The target is bacterial 6-carboxy-5,6,7,8-tetrahydropterin synthase.

Target sequence: MYRLKTSATFDSAHFLAGYDGKCANIHGHCWRIEAEFSGEELEPVGQERGMLMDFSVIKKAVRSLADSFDHTFIFEEGSLRPATISALTDEGFSLTPVPFRPTAENFAKCFFDKFAAQGLPVTKVRVYETQDNCAEYEVD

Starting nanobody, numbered sequentially along the chain: EVQLVESGGGLVQAGGSLRLSCVASGITISNNNVAWYRQPPGNERDWVATIPGDLLFYADSVKGRFTVSRDNAKNTLYLQMNSLEPEDTATYYCWDDKWLIWGQGTLVTVSS

Predicted starting complex, target first:
Amino acid sequence: MYRLKTSATFDSAHFLAGYDGKCANIHGHCWRIEAEFSGEELEPVGQERGMLMDFSVIKKAVRSLADSFDHTFIFEEGSLRPATISALTDEGFSLTPVPFRPTAENFAKCFFDKFAAQGLPVTKVRVYETQDNCAEYEVD
Amino acid sequence: EVQLVESGGGLVQAGGSLRLSCVASGITISNNNVAWYRQPPGNERDWVATIPGDLLFYADSVKGRFTVSRDNAKNTLYLQMNSLEPEDTATYYCWDDKWLIWGQGTLVTVSS
Repeated sequence: MYRLKTSATFDSAHFLAGYDGKCANIHGHCWRIEAEFSGEELEPVGQERGMLMDFSVIKKAVRSLADSFDHTFIFEEGSLRPATISALTDEGFSLTPVPFRPTAENFAKCFFDKFAAQGLPVTKVRVYETQDNCAEYEVD
Repeated sequence: EVQLVESGGGLVQAGGSLRLSCVASGITISNNNVAWYRQPPGNERDWVATIPGDLLFYADSVKGRFTVSRDNAKNTLYLQMNSLEPEDTATYYCWDDKWLIWGQGTLVTVSS
């Protein structure tokens, strides 16, 4: 089995609403998405012969996704009052509401599902919230 | 000039459907994070849906009933609203996160 990996980073703020600890406060990470794409057969002919797939395809997909979450405040739906959302948008801040608690685990599954929906042969996604801490999603 | 213009609002009976449009001019919204918000009468704006990186995120109150789509050729964002309920009554706004601009809104009234 052949495996290709690529990664991209994004800087964003979040908080874990209702969490008993410091992560309940707004804080930021330099997140890193690492995605793995796998297959049994290489392209037999053409410009991609000997490749599982062109690295440019997966690099673009991973970088584009990372860029869409870059320099934004990610928050779970319902975790901010509408008045707070209005105030932040009136100040011109970038907000990204999500329908899940914005944990590394939920990002890993979300990003995996995105790559799978694009028809890419994704087998694993890791999301690092720090250099040492990551969460990983894969399907059997 | 740079603007977003919503249209397609109106009066509809509960259980009905509407499709809202948000046409961008002076900017291109393809690949941008764009969103729908709504403001119920007498209340603040509240989130409806967003499309970061073409991921489709919906508020729980509209999930399964509303669908966001984007037509890059027409530079237009759509909100298809099905199974409308009286609590969906609001002015609906589109938002472009790259340009940090709102549209002027389109009113949706759902009667019981």

All structures and binding effects described here are computed predictions, not measurements.

Q: Is T50Y predicted to improve or worsen the nanobody's binding to the target?

A: It worsens predicted binding greatly. T50, in CDR2, only grazes target P97, and the mutant has no reliable bound model. The much larger tyrosine may be hard to fit against this target strand. The starting nanobody remains the parent sequence.

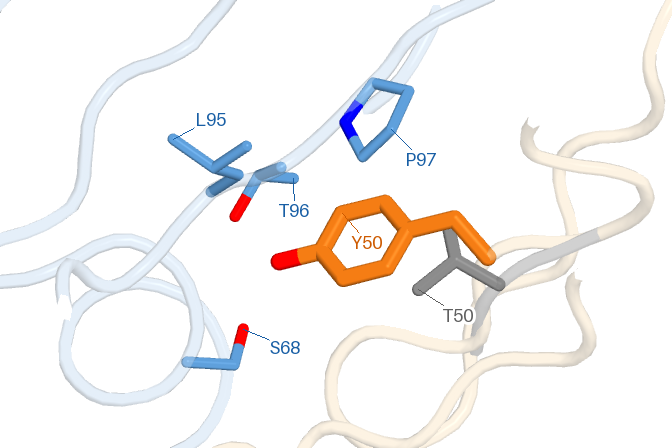
T50Y is overlaid on the parent's pose near target S68, L95, T96 and P97, with the old side chain gray, the new one orange and target residues blue. Dashes in these pictures mark polar contacts in a single prediction; only those that persist from model to model count as bonds in the text.

Q: I only have budget for mutants expected to bind better. Does A59P qualify?

A: It doesn't; predicted binding goes down. A59, in CDR2, lightly touches target E77, and the mutant cannot be placed with confidence. Proline restricts the backbone, which may matter in this parent sequence, but the contacts offer no explanation.

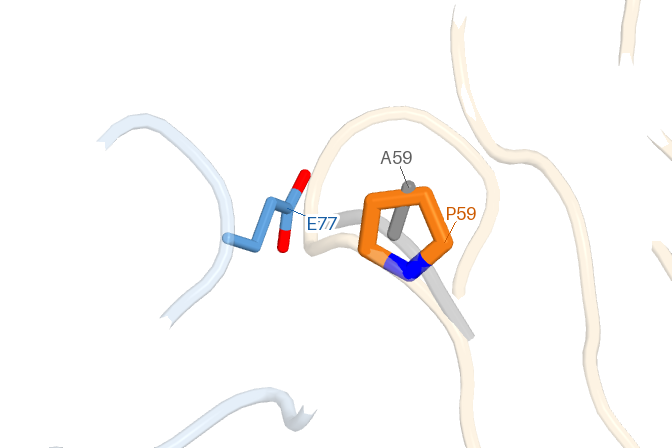
A59P is overlaid on the parent's pose beside target E77.

Q: Would you keep the F57V/Y58L mutant or drop it?

A: Drop it; modelled binding suffers badly. In CDR2, F57 rests against a largely hydrophobic patch of target F69, V98, P99, F100 and C110, while Y58 just brushes target E77 and P99. No dependable complex emerges. Losing the F57 ring is the likelier cause, though this pair cannot separate the two mutations.

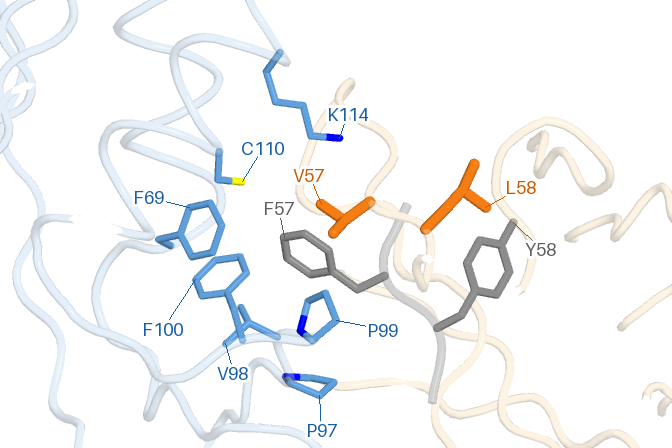
F57V/Y58L is shown with target F69, V98, P99, F100 and C110.

Q: P52L/L55Q would impair recognition of the target. True?

A: True, predicted recognition is severely impaired, and the binding mode becomes uncertain. In the parent's CDR2, P52 lies against target F69 and T96, and L55 against target L65, F69, C110 and K114. Removing proline may loosen the loop, and polar glutamine may suit that greasy surface poorly. Either could be responsible.

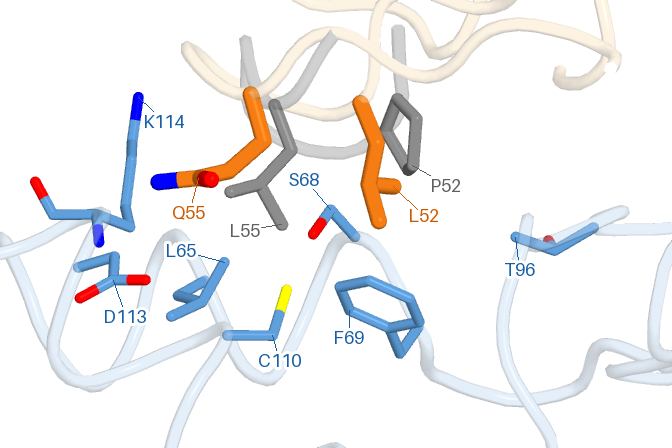
P52L/L55Q is overlaid on the parent's pose near target L65, F69, T96, C110 and K114.

Q: Can you tell me whether W95T/W99K improves or worsens binding?

A: It improves predicted binding and becomes the parent sequence. In CDR3, W95 only skims target T89 and F93, and W99 has no lasting contact. Neither replacement touches the target steadily, but framework R45 gains a hydrogen bond to target T89 and a salt bridge to target D90. Removing bulk may let the framework settle closer, although neither mutation can be credited alone.

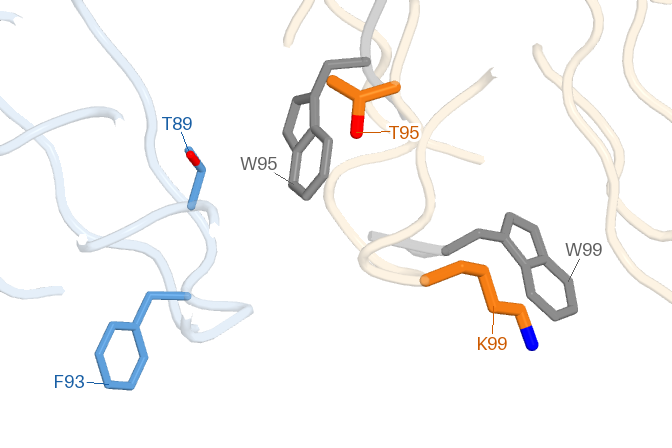
W95T/W99K is shown with target T89 and F93.

Q: My budget covers only predicted improvements. Does D54Q/D97H qualify?

A: It doesn't; computed binding falls sharply, leaving no trustworthy pose. D54, in CDR2, barely reaches target K114. D97, in CDR3, sits against target S94 and hydrogen bonds to both that residue and the backbone of target L95. A histidine ring may disrupt those bonds, but D54Q could share the blame.

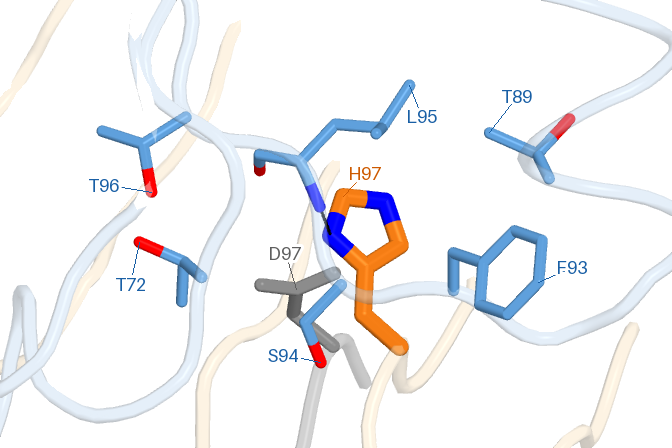
D97H is shown with target S94, L95 and T96.

Q: On the parent sequence carrying W95T/W99K, would you keep T50Y or drop it?

A: Drop it; predicted binding suffers. Where threonine grazes target P97, tyrosine presses on target T96 and P97 and hydrogen bonds to T96. However, binder E44 loses its packing with target S86, as does binder D97 with target S94. The large ring seems to gain local contacts at the expense of the wider fit.

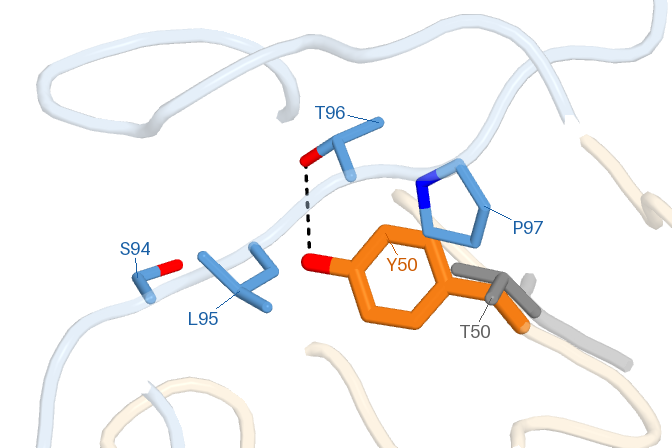
T50Y is shown with target S94, L95, T96 and P97.

Q: D54N would impair recognition of the target. Is that true?

A: True, recognition is predicted to weaken. Binder D54 makes only glancing contact with target K114, yet the mutant has no convincing bound position. Asparagine keeps the size and removes the charge, so attraction to that lysine may matter.

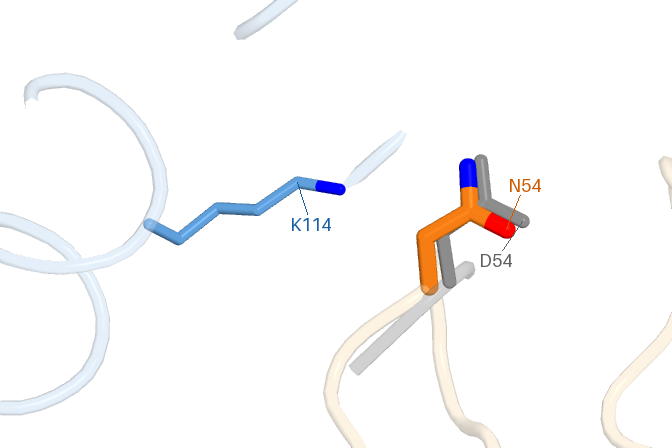
D54N is shown beside target K114.

Q: Does F57V alone improve or worsen binding?

A: It worsens predicted binding greatly, with no reliable complex, even though binder Y58 is intact. Valine is hydrophobic but probably too short to cover target F69, V98, P99, F100 and C110 as phenylalanine does.

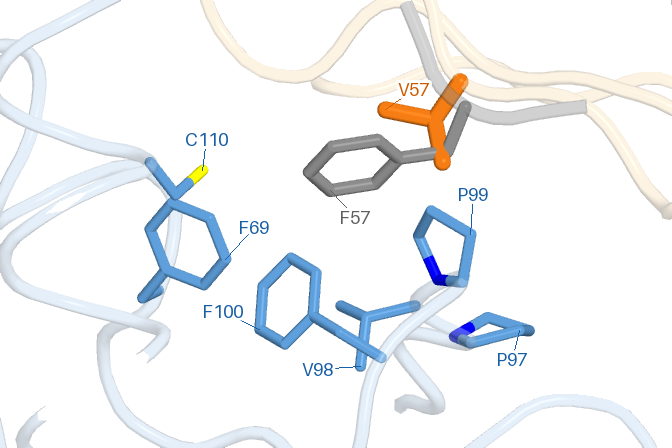
F57V is overlaid on the parent's pose near target F69, V98, P99, F100 and C110.

Q: I can only afford mutants that improve binding. Does L55R qualify?

A: It doesn't; modelled binding drops steeply, and the mutant's placement is uncertain. Binder L55 nestles among target L65, F69, C110 and K114. Arginine plausibly fits poorly because it brings a long, positively charged side chain to a nonpolar patch bordered by lysine.

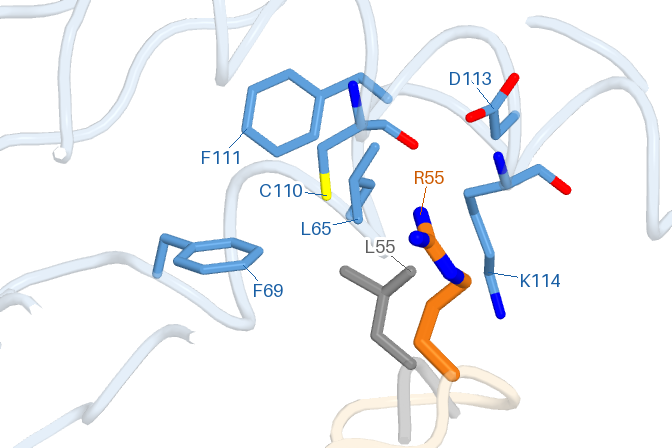
L55R is overlaid on the parent's pose near target L65, F69, C110 and K114.

Q: Would you keep or drop Y58V?

A: Drop it; predicted binding suffers. Both side chains merely brush target E77, and the losses appear elsewhere. Binder N33 and E44 lose packing with target S68 and S86, respectively, and binder R45 loses its hydrogen bond to target T89. Tyrosine may therefore support the shape of the binding surface.

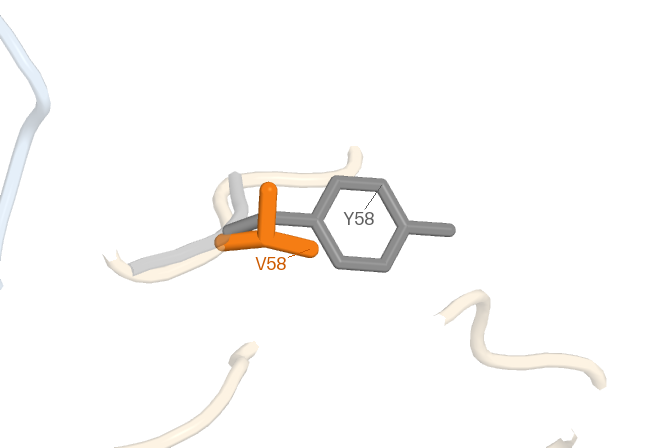
Y58V is shown with no target residue close enough to draw.

Q: A59P, made on the parent sequence carrying W95T/W99K, would impair recognition. True?

A: Not true; predicted recognition improves, and this mutant becomes the parent sequence. Proline packs against target E77, which alanine only grazes, and binder K98 gains a hydrogen bond to the backbone of target D67. Meanwhile, binder F57 loses its packing with target F69, and binder D97 its packing and hydrogen bond with target S94. The same mutation sets the starting nanobody back, so its effect appears to depend on the surrounding sequence.

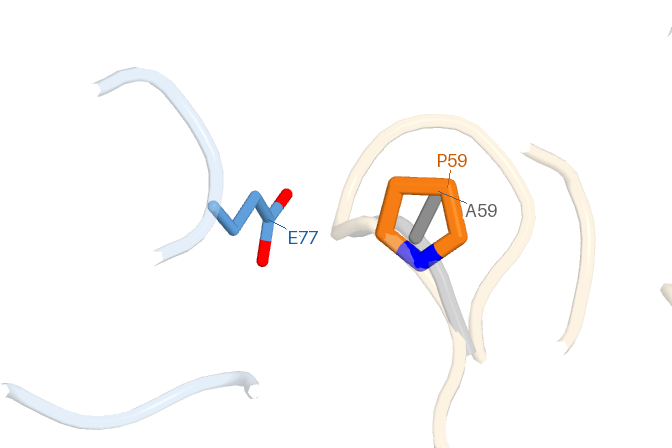
A59P is shown beside target E77.

Q: Can you tell me whether Y58W/L100Y improves or worsens binding?

A: It worsens predicted binding. Binder W58 brushes target P99 as well as E77, and in CDR3, Y100 keeps leucine's contact with target G92 while adding target F93. These extra contacts do not explain the decline, and neither mutation is isolated.

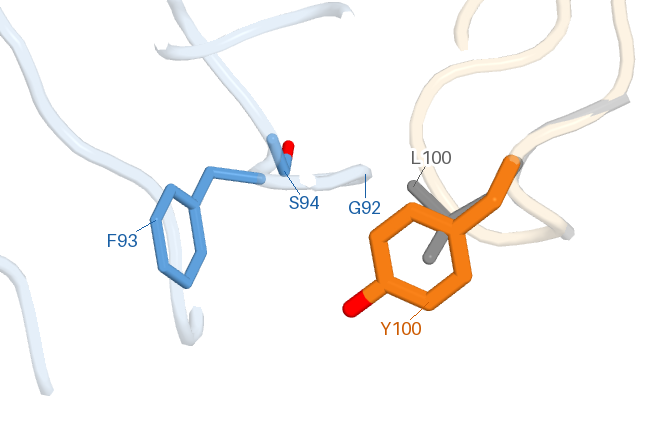
L100Y is shown with target G92, F93 and S94.

Q: With budget only for improved binding, does N32Q qualify?

A: It doesn't; predicted binding is about flat. Neither amide at this CDR1 position holds a steady contact with the target, which probably explains the indifference. The parent sequence keeps N32.

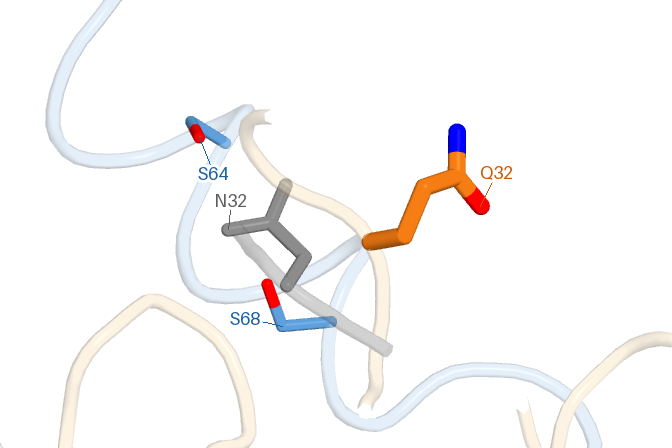
N32Q is shown with target S64 and S68.

Q: Would you keep the F57I mutant or drop it?

A: Drop it; computed binding suffers heavily, and no dependable pose remains. In this parent sequence, F57 lies against target V98, P99 and F100. Isoleucine is larger than valine, but its branched shape apparently cannot replace a flat ring either.

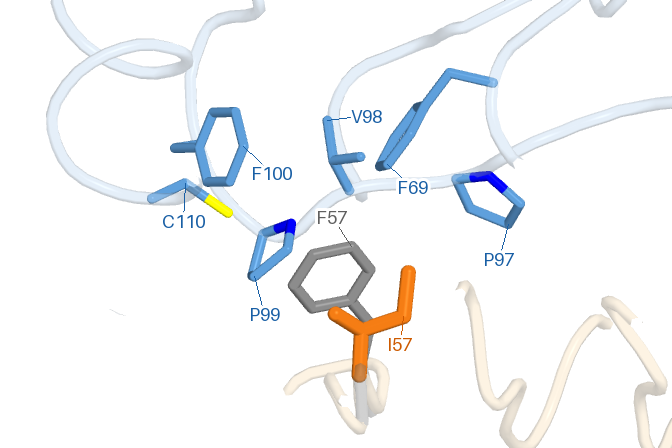
F57I is overlaid on the parent's pose near target V98, P99 and F100.

Q: F57L would impair recognition of the target. True?

A: True, predicted recognition is greatly impaired, and the bound arrangement is unclear. Leucine branches farther from the backbone than valine or isoleucine, yet it also fares badly. This suggests that target V98, P99 and F100 favor a broad aromatic face, beyond simple hydrophobicity.

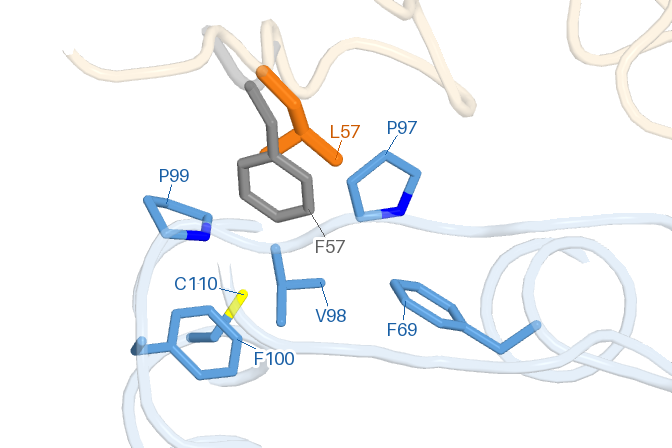
F57L is overlaid on the parent's pose near target V98, P99 and F100.

Q: Does D97N improve or worsen binding to the target?

A: It improves predicted binding and is carried forward. In this parent sequence, D97 only skims target S94 and L95. Asparagine packs against that serine and hydrogen bonds to the leucine's backbone, perhaps because a neutral amide is easier to bury and can donate hydrogen bonds as well as accept them. Binder N33 also gains a hydrogen bond to target T96. In exchange, binder D46 and L100 lose packing with target P82 and G92, respectively, and binder K98 loses its bond to the backbone of target D67.

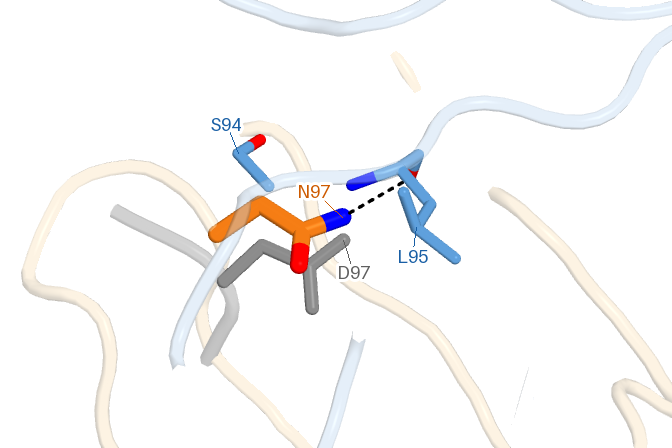
D97N is shown with target S94 and L95.

Q: Which design comes out best overall?

A: The nanobody carrying A59P/W95T/D97N/W99K is predicted to bind far better than the starting one, and its interface is modelled with confidence.

Its sequence: EVQLVESGGGLVQAGGSLRLSCVASGITISNNNVAWYRQPPGNERDWVATIPGDLLFYPDSVKGRFTVSRDNAKNTLYLQMNSLEPEDTATYYCTDNKKLIWGQGTLVTVSS

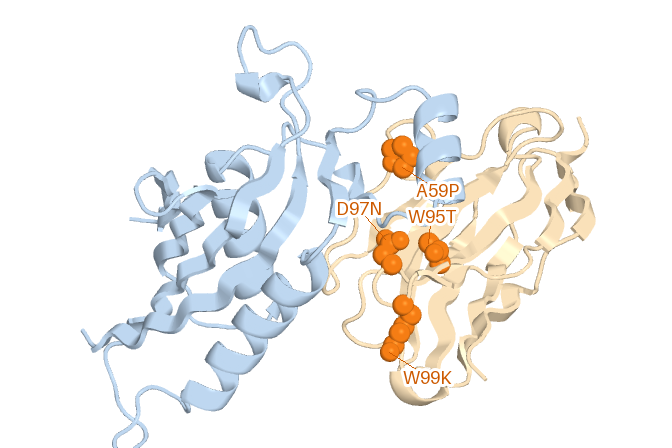
The final complex shows the target in pale blue and the binder in pale orange, with side chains that differ from the start as orange spheres.

Q: What does this target want from a binder?

A: The predictions favor a hydrophobic core supplied by CDR2. Binder F57 lays an aromatic ring against target V98, P99, F100 and C110, and nonpolar L55 meets target L65, F69, C110, F111 and K114. Binder P52 adjoins them on target S68, F69 and T96, though it is never mutated alone. Nearby, the predictions prefer a compact T50, a negative D54 and tyrosine at 58. Proline at 59, against target E77, helps once W95T/W99K is present.

Polar contacts surround this core. A small neutral amide at binder position 97 suits target S94 and the L95 backbone. Binder N33 hydrogen bonds to target S68 and T96, while binder R45 and K98 form salt bridges with target D90 and D67, respectively. Framework Y37, E44, W47 and W102 add packing, although no mutant tests them.

The predictions argue against aliphatic replacements for binder F57, arginine at 55, tyrosine at 50 and removing the charge at 54. They also caution against adding bulk just to gain contacts, since a larger side chain can touch more of the target while predicted binding falls.